# Design review: a nanobody against an Lrp/AsnC family regulator

The target is an Lrp/AsnC family transcriptional regulator from Alphaproteobacteria.

Target sequence: MIKGIIEGYSLRLTPSYSENQVQAHLLVTLGPKYTASVQSLLRRIPEVRTIYSVSGNFDMIVMVEACSIKRLDAVIDEVGALDGVERTLSSLFLSTRLNR

Starting nanobody, numbered sequentially along the chain: QVQLQESGGGLVQAGGSLRLSCAASGRYFSIHAMGWFRQAPGKEREFVAAIYISTGYTKYVDSVKGRFTISRDNSKNTVYLEMNSLKPEDTAVYYCGAKADRDRSVQKDHYYDYWGQGTQVTVSS

Structure prediction before any mutation:
């Protein structure tokens, strides 16, 4: 549900557009048998919006949103510090080039 | 090259306190995190605490939570470990480490690129 759409000639859209949210994804590698515990800990972090289980060289993709780059940095460090997290690799989203 | 110098170790009675310091110096360095590890005789080096230099986020091993506090003074390139309510089982050589790599765990000693010489902490009963 998009909130914040004001009028047909006003283009201020959802809070995510108007609140200067910064977004990143984190590729996360876990130690053996830590999947359930890390997922539980991640759910406590408000800036963690989506968790994907993935195959390949990483175990999860964690999508994060924060109110500032400073806050996003702290969240990335918090995720990297969770018991059972062996590696993180983050990419900051700069702009949306296509959204279908 | 980064050089790390620990100080502040010594002999203290159980229940006492010590403050360790680790000063980082060097011609050129980029440090993501600094941490404290300890090694008692006959044991492997174990993680104690770490601090992420730019964000200030901290991590502790469970056995020291509530008793030890890691902090930083970026103007002096120094990290501190304030150790309170010390127990005999805290007796060890304490090592300061620094890591440049953000991508790897702060809790594993083999991911740290630079090490100090260590400082002895002895807690007597």
């Amino acid at each position: 549900m998009i909130k914040g759409i004001i009028e047909g000639y006003s283009l201020r859209l959802t809070p995510s557009y108007s609140e200067n949210q910064v977004q990143a994804h984190l590729l996360v590698t876990l130690g053996p048998k830590y999947t359930a515990s890390v997922q539980s800990l991640l759910r406590r972090i408000p800036e963690v919006r989506t968790i994907y289980s993935v195959s390949g060289n990483f175990d999860m993709i964690v999508m994060v949103e924060a109110c500032s780059i400073k806050r996003l940095d702290a969240v990335i460090d918090e995720v990297g510090a969770l018991d059972g997290v062996e590696r993180t690799l983050s990419s900051l989203f700069l702009s949306t080039r296509l959204n279908r | 090259q980064v050089q790390l110098q620990e100080s502040g170790g010594g002999l203290v009675q159980a229940g006492g306190s010590l403050r360790l310091s680790c000063a980082a110096s060097g011609r050129y360095f980029s440090i993501h995190a600094m941490g404290w590890f300890r090694q008692a005789p006959g044991k492997e080096r174990e993680f104690v605490a770490a601090i992420y230099i730019s964000t200030g986020y901290t991590k502790y091993v469970d056995s020291v939570k509530g008793r030890f506090t890691i902090s930083r003074d970026n103007s002096k390139n120094t990290v501190y470990l304030e150790m309170n309510s010390l127990k005999p089982e805290d007796t060890a050589v304490y090592y300061c480490g620094a890591k440049a790599d953000r991508d790897r765990s702060v809790q594993k000693d083999h991911y740290y690129d630079y090490w100090g010489q260590g400082t002895q902490v002895t807690v007597s009963s």

Every structure and effect described here is computed from a prediction of the complex, and none is measured.

## CDR2 and the target's helical face

Trial 1 changes the binder's threonine 55 to arginine. This CDR2 threonine rests against the target's Asp73, Ala74 and Asp77, and hydrogen-bonds to Asp77. Computed binding goes down sharply, and the model cannot place the nanobody reliably. Arginine complements these acids in charge, but is probably too long for so close a fit.

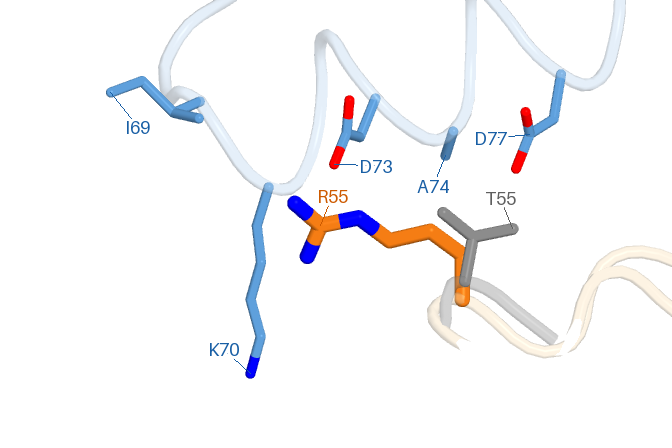
Threonine 55 to arginine, overlaid on the starting pose near Asp73, Ala74 and Asp77, with the old side chain gray, the new one orange and target residues blue. Each close-up shows one of several predicted models, with close polar atoms joined by dashes; the text goes by what most predictions agree on, which may be fewer bonds.

Trial 2 combines lysine 59 to arginine in CDR2 with serine 105 to tyrosine in CDR3. Lys59 lies against the target's Ala81, hydrogen-bonds to its backbone and forms a salt bridge with Asp83. Ser105 pairs backbone to backbone with the target's Glu86. Computed binding falls steeply, leaving no trustworthy pose. Both replacements add bulk, and either could be responsible.

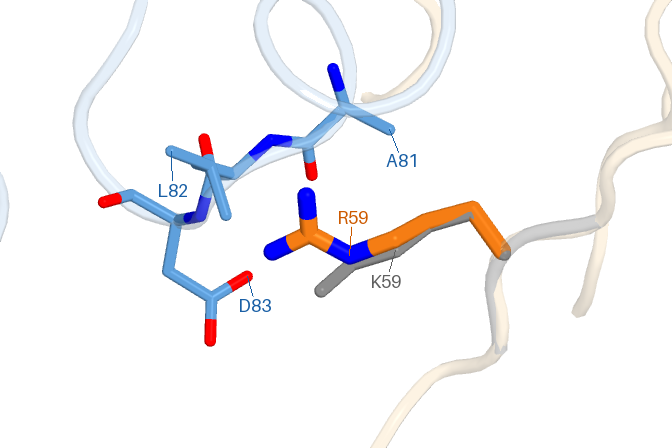
Lysine 59 to arginine, overlaid on the starting pose beside the target's Ala81, Leu82 and Asp83.

Trial 3 makes lysine 59 to arginine alone, at the same contact with the target's Ala81 and Asp83. Computed binding goes down, though less than with the pair. Arginine keeps all of lysine's interactions, so the contacts do not explain the loss. The comparison suggests that Tyr105 adds harm of its own in trial 2. The starting design remains the current lead.

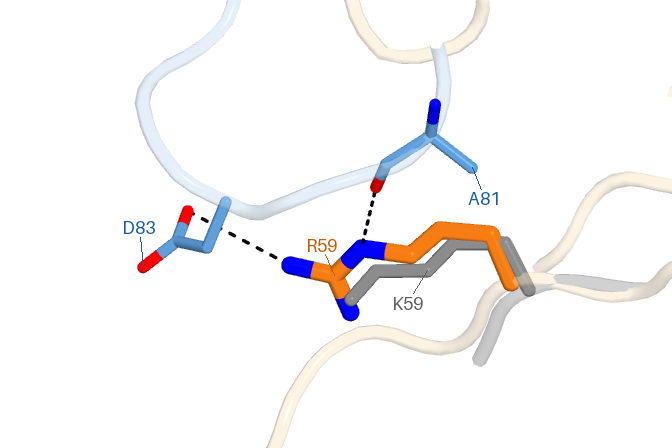
Lysine 59 to arginine beside the target's Ala81 and Asp83.

## The target's strand and the margins of the site

Trial 4 changes aspartate 103 to serine. This CDR3 residue makes a backbone hydrogen bond with the target's Thr88 and leans on Leu89. Computed binding goes up, and the variant becomes the current lead. Serine preserves both contacts, while the binder's Arg104 now settles against the target's Arg87. A backbone bond needs no charged side chain, and shedding a negative charge may help near such an acidic surface.

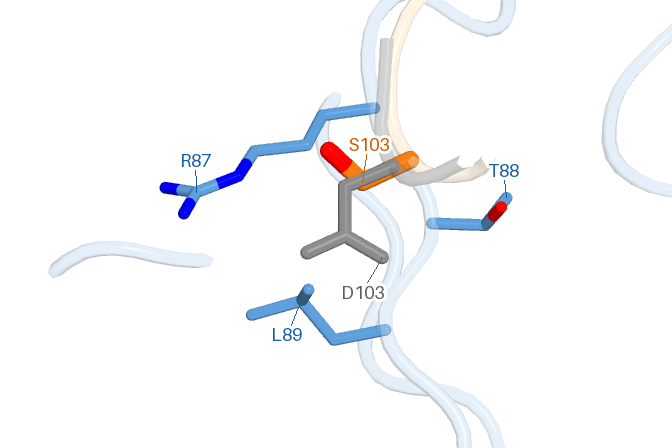
Aspartate 103 to serine beside the target's Arg87, Thr88 and Leu89.

Trial 5 changes serine 54 to lysine, at a CDR2 position with no lasting contact with the target. Computed binding holds about level, and the edit is not kept. Lys54 does form a salt bridge with the target's Asp73. At the rim of an interface, such a bridge may only repay the cost of displacing water and restraining a flexible side chain.

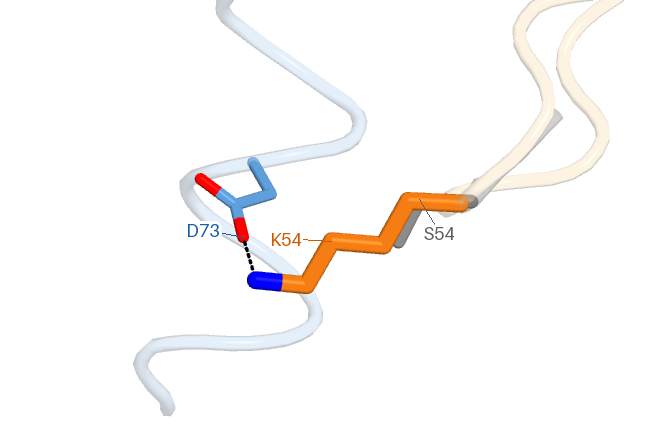
Serine 54 to lysine beside the target's Asp73.

Trial 6 changes glutamine 107 to leucine in CDR3. In the current lead, Gln107 hydrogen-bonds to the target's Asp83 and to the backbone of Ala81. There is little change in computed binding, so the lead stays. Leucine rests on Asp83, the binder's Val106 reaches Ala81, and its Tyr111 gains a hydrogen bond to Glu86, while Lys59 loses its salt bridge. These gains and losses seem to cancel.

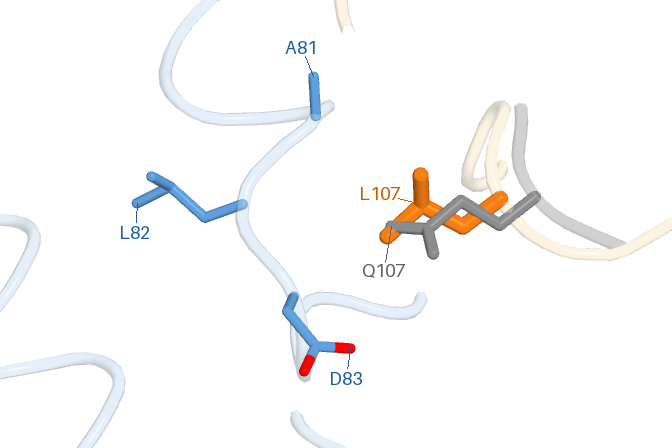
Glutamine 107 to leucine beside the target's Ala81, Leu82 and Asp83.

Trial 7 combines serine 30 to leucine in CDR1, valine 106 to proline in CDR3, and glutamine 107 to leucine. Neither Ser30 nor Val106 touches the target consistently in the current lead, and Gln107 bonds to Ala81 and Asp83. Computed binding rises, and all three edits are carried forward.

Pro106 sits on the target's Ala81 and Leu107 on Asp83, while Leu30 makes no stable contact. The binder's Tyr111 again bonds to Glu86, its Lys59 loses the salt bridge, and its Tyr57 leaves Ala81. Since Leu107 alone is neutral, the gain probably needs at least one of the other edits. Proline may stiffen the loop in a useful shape, but no variant isolates it.

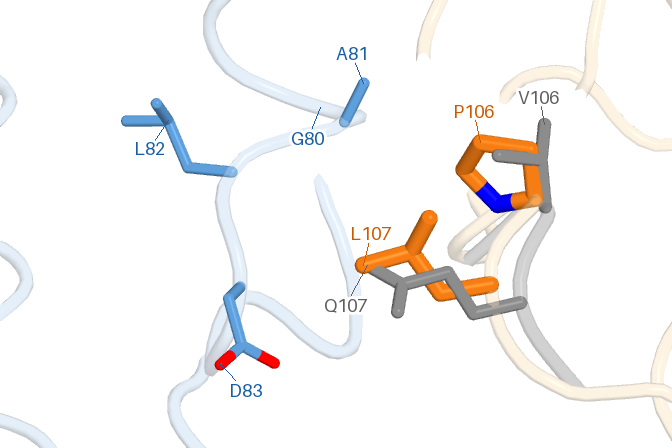
Valine 106 to proline and glutamine 107 to leucine beside the target's Gly80, Ala81, Leu82 and Asp83.

## CDR3 at the target's Asp73 and Asp77

Trial 8 changes arginine 102 to proline. The binder's Arg102 forms salt bridges with the target's Asp73 and Asp77, hydrogen-bonds to the Asp73 backbone and lies along Ile76. Computed binding drops heavily, and no dependable pose emerges. Proline lacks the charge and reach for these interactions, and might also distort the loop.

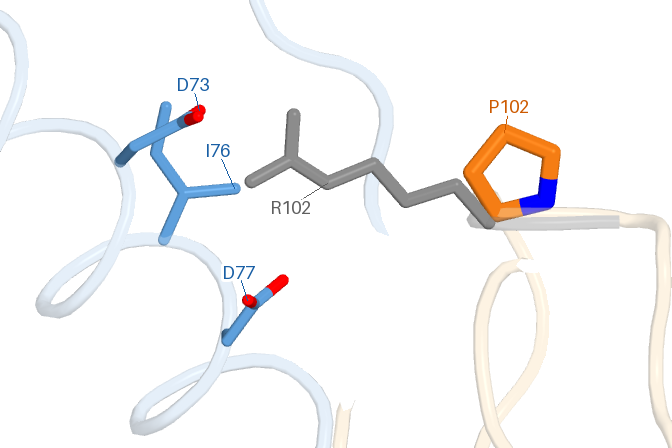
Arginine 102 to proline, overlaid on the lead's pose near the target's Asp73, Ile76 and Asp77.

Trial 9 combines arginine 102 to proline, arginine 104 to glutamate and histidine 110 to lysine, all in CDR3. Arg102 engages the target's two aspartates, Arg104 lies against the like-charged Arg87, and His110 has no regular contact. Again computed binding goes far down, with the pose uncertain. Glutamate could in principle pair with Arg87, but Pro102 alone is enough for such a loss, so little can be learned about the other edits.

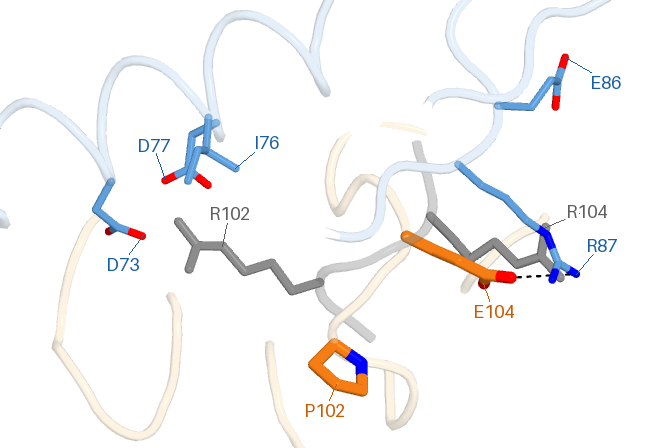
Arginine 102 to proline and arginine 104 to glutamate near the target's Asp73, Asp77, Glu86 and Arg87.

Trial 10 changes arginine 102 to alanine, shortening the side chain that spans the target's Asp73, Ile76 and Asp77. The result is a large fall in computed binding and no settled pose. Alanine puts little strain on a backbone, so the missing arginine side chain is the likely cause with both replacements. The current lead keeps Arg102.

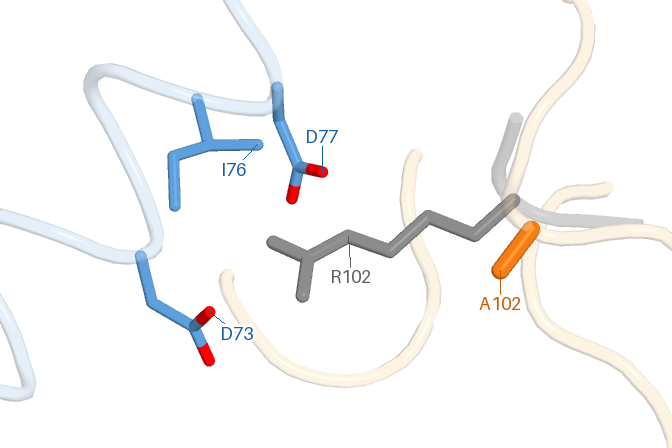
Arginine 102 to alanine, overlaid on the lead's pose near the target's Asp73, Ile76 and Asp77.

## Along the strand and across to the helix

Trial 11 combines tyrosine 52 to aspartate in CDR2 with serine 103 to glutamine and tyrosine 111 to leucine in CDR3. Tyr52 covers the target's Asp77 and Ala81 and bonds to the Asp77 backbone. Ser103 pairs with the Thr88 backbone, and Tyr111 hydrogen-bonds to Glu86. Computed binding goes down a long way, and the placement becomes unreliable. Swapping an aromatic ring for an acid beside Asp77 is a plausible cause, though the edits cannot be separated.

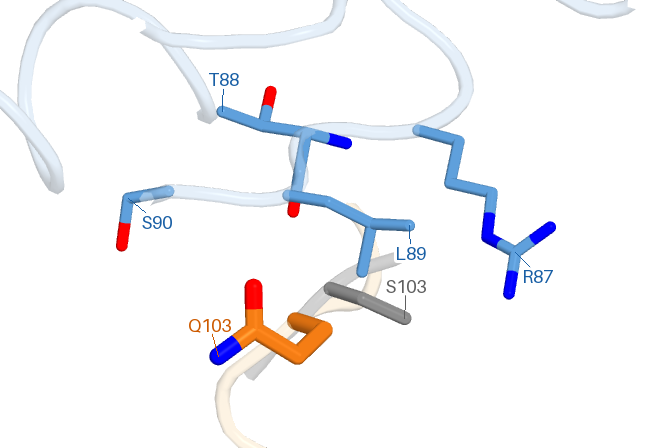
Serine 103 to glutamine, overlaid on the lead's pose near the target's Arg87, Thr88 and Leu89.

Trial 12 changes serine 105 to arginine. The binder's Ser105 nestles against the target's Glu86 and pairs with its backbone. Computed binding plunges, and the model finds no convincing pose. Despite the acids nearby, there is probably too little room for arginine, which would also fit the result with tyrosine here.

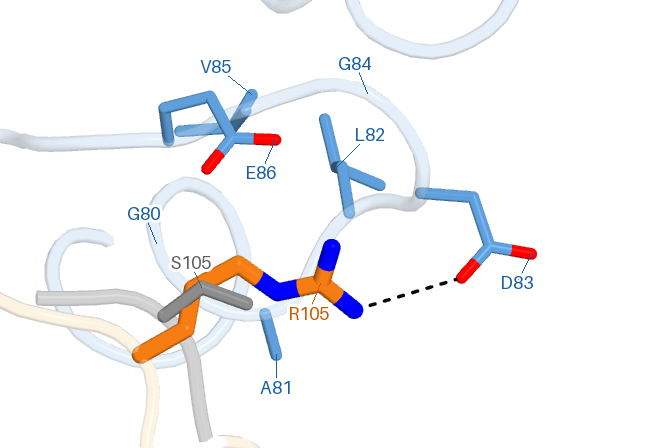
Serine 105 to arginine beside the target's residues from Gly80 to Glu86.

Trial 13 pairs methionine 34 to valine in CDR1 with arginine 104 to leucine in CDR3. Met34 has no persistent target contact, and Arg104 lies against the target's positively charged Arg87. Computed binding goes up, and both edits enter the current lead. Leu104 keeps the contact with Arg87 without the like charge, Val34 stays clear of the target, and the binder's Thr55 stops leaning on Asp77 but retains its hydrogen bond. Relief of repulsion is the likely reason, although an indirect effect of Val34 is possible.

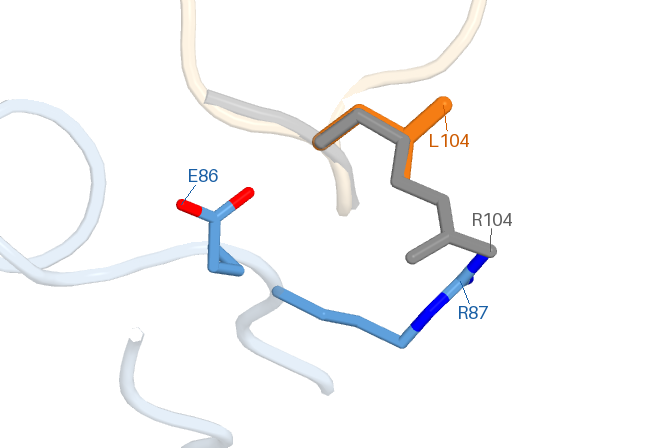
Arginine 104 to leucine beside the target's Glu86 and Arg87.

Trial 14 combines threonine 55 to histidine, serine 103 to glutamine and leucine 107 to phenylalanine. In the current lead, Thr55 touches the target's Asp73 and Ala74 and bonds to Asp77. Ser103 bonds to Arg87 and the Thr88 backbone, and Leu107 rests on Asp83. Computed binding declines, and the edits are dropped.

His55 keeps the Asp77 bond but leaves Asp73, Gln103 lies on Thr88 and loses the Arg87 bond, and Phe107 shifts to Ala81. The binder's Tyr52 and Ser105 lose their bonds to the backbones of Asp77 and Val85 respectively, and its Tyr57 lifts off Asp77. The larger side chains may together unseat the nanobody, with no single edit clearly responsible.

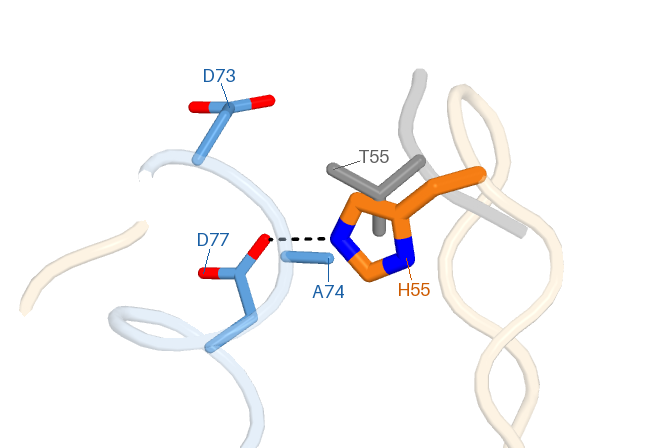
Threonine 55 to histidine beside the target's Asp73, Ala74 and Asp77.

Trial 15 changes lysine 108 to arginine, where CDR3 forms a salt bridge with the target's Glu86. Computed binding is essentially unchanged, and the lead keeps lysine. Arginine makes the same bridge, suggesting that either positive side chain serves.

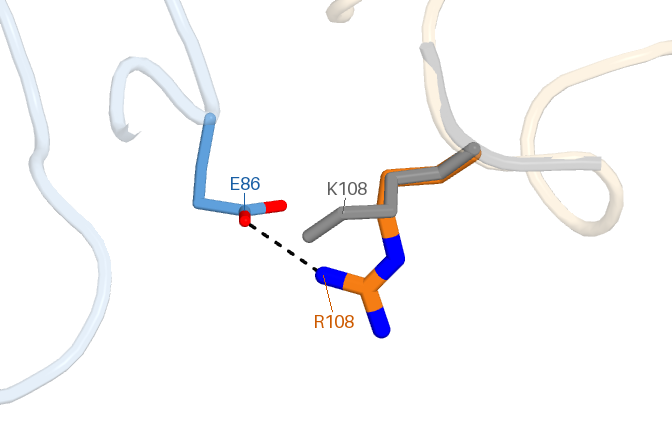
Lysine 108 to arginine beside the target's Glu86.

Trial 16 changes serine 105 to asparagine. The binder's Ser105 now bonds to the backbones of the target's Val85 and Glu86, and sits against Glu86. Computed binding goes down, and the edit is discarded. Asn105 keeps those bonds, adds others to the Gly80 and Leu82 backbones, and touches Ala81 and Val85, while the binder's Asp101 gains a salt bridge with Arg87. These richer contacts do not explain the loss, though crowding would fit all the replacements tried here.

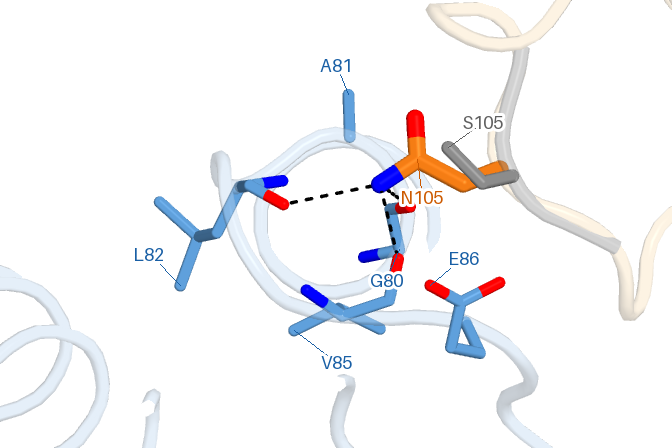
Serine 105 to asparagine beside the target's Gly80, Ala81, Leu82, Val85 and Glu86.

## What this target wants from a binder

The best design is the lead from trial 13, carrying Leu30, Val34, Ser103, Leu104, Pro106 and Leu107. Its computed binding is far above that of the starting nanobody, and its interface is predicted with confidence.

Its sequence: QVQLQESGGGLVQAGGSLRLSCAASGRYFLIHAVGWFRQAPGKEREFVAAIYISTGYTKYVDSVKGRFTISRDNSKNTVYLEMNSLKPEDTAVYYCGAKADRSLSPLKDHYYDYWGQGTQVTVSS

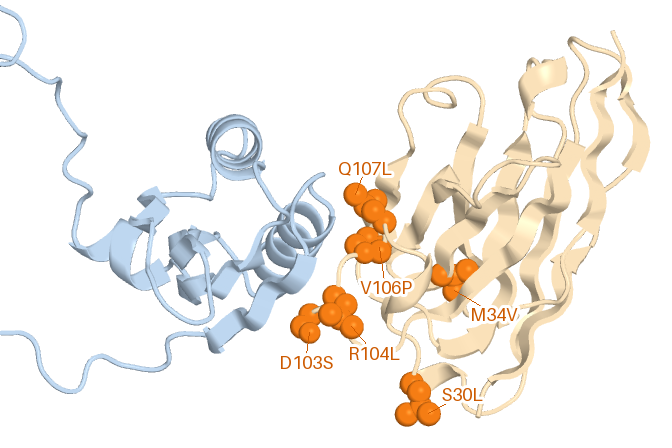
The whole final complex, with the target pale blue, the binder pale orange and side chains that differ from the start as orange spheres.

On the target's helical face, the predictions favor arginine at binder position 102, reaching Asp73 and Asp77 across Ile76. The binder's His32, Tyr52, Thr55 and Tyr57 surround Asp77, and Lys59 meets Ala81. Position 55 appears to need a small polar side chain, and position 59 prefers lysine to arginine.

Along the target's strand, the predictions favor backbone pairing with Thr88 and Glu86 through serines at binder positions 103 and 105. An uncharged leucine at 104 appears to suit Arg87, and either lysine or arginine at 108 suits Glu86. Pro106 and Leu107 cover the target's Ala81 and Asp83, though their benefit is seen only together with Leu30.

The predictions argue against removing the binder's Arg102 or enlarging positions 55 and 105, and less directly against an acid at 52 or a positive charge at 104. Although the site is acidic, added positive charge alone brings no computed gain, and neither do extra hydrogen bonds where space seems tight.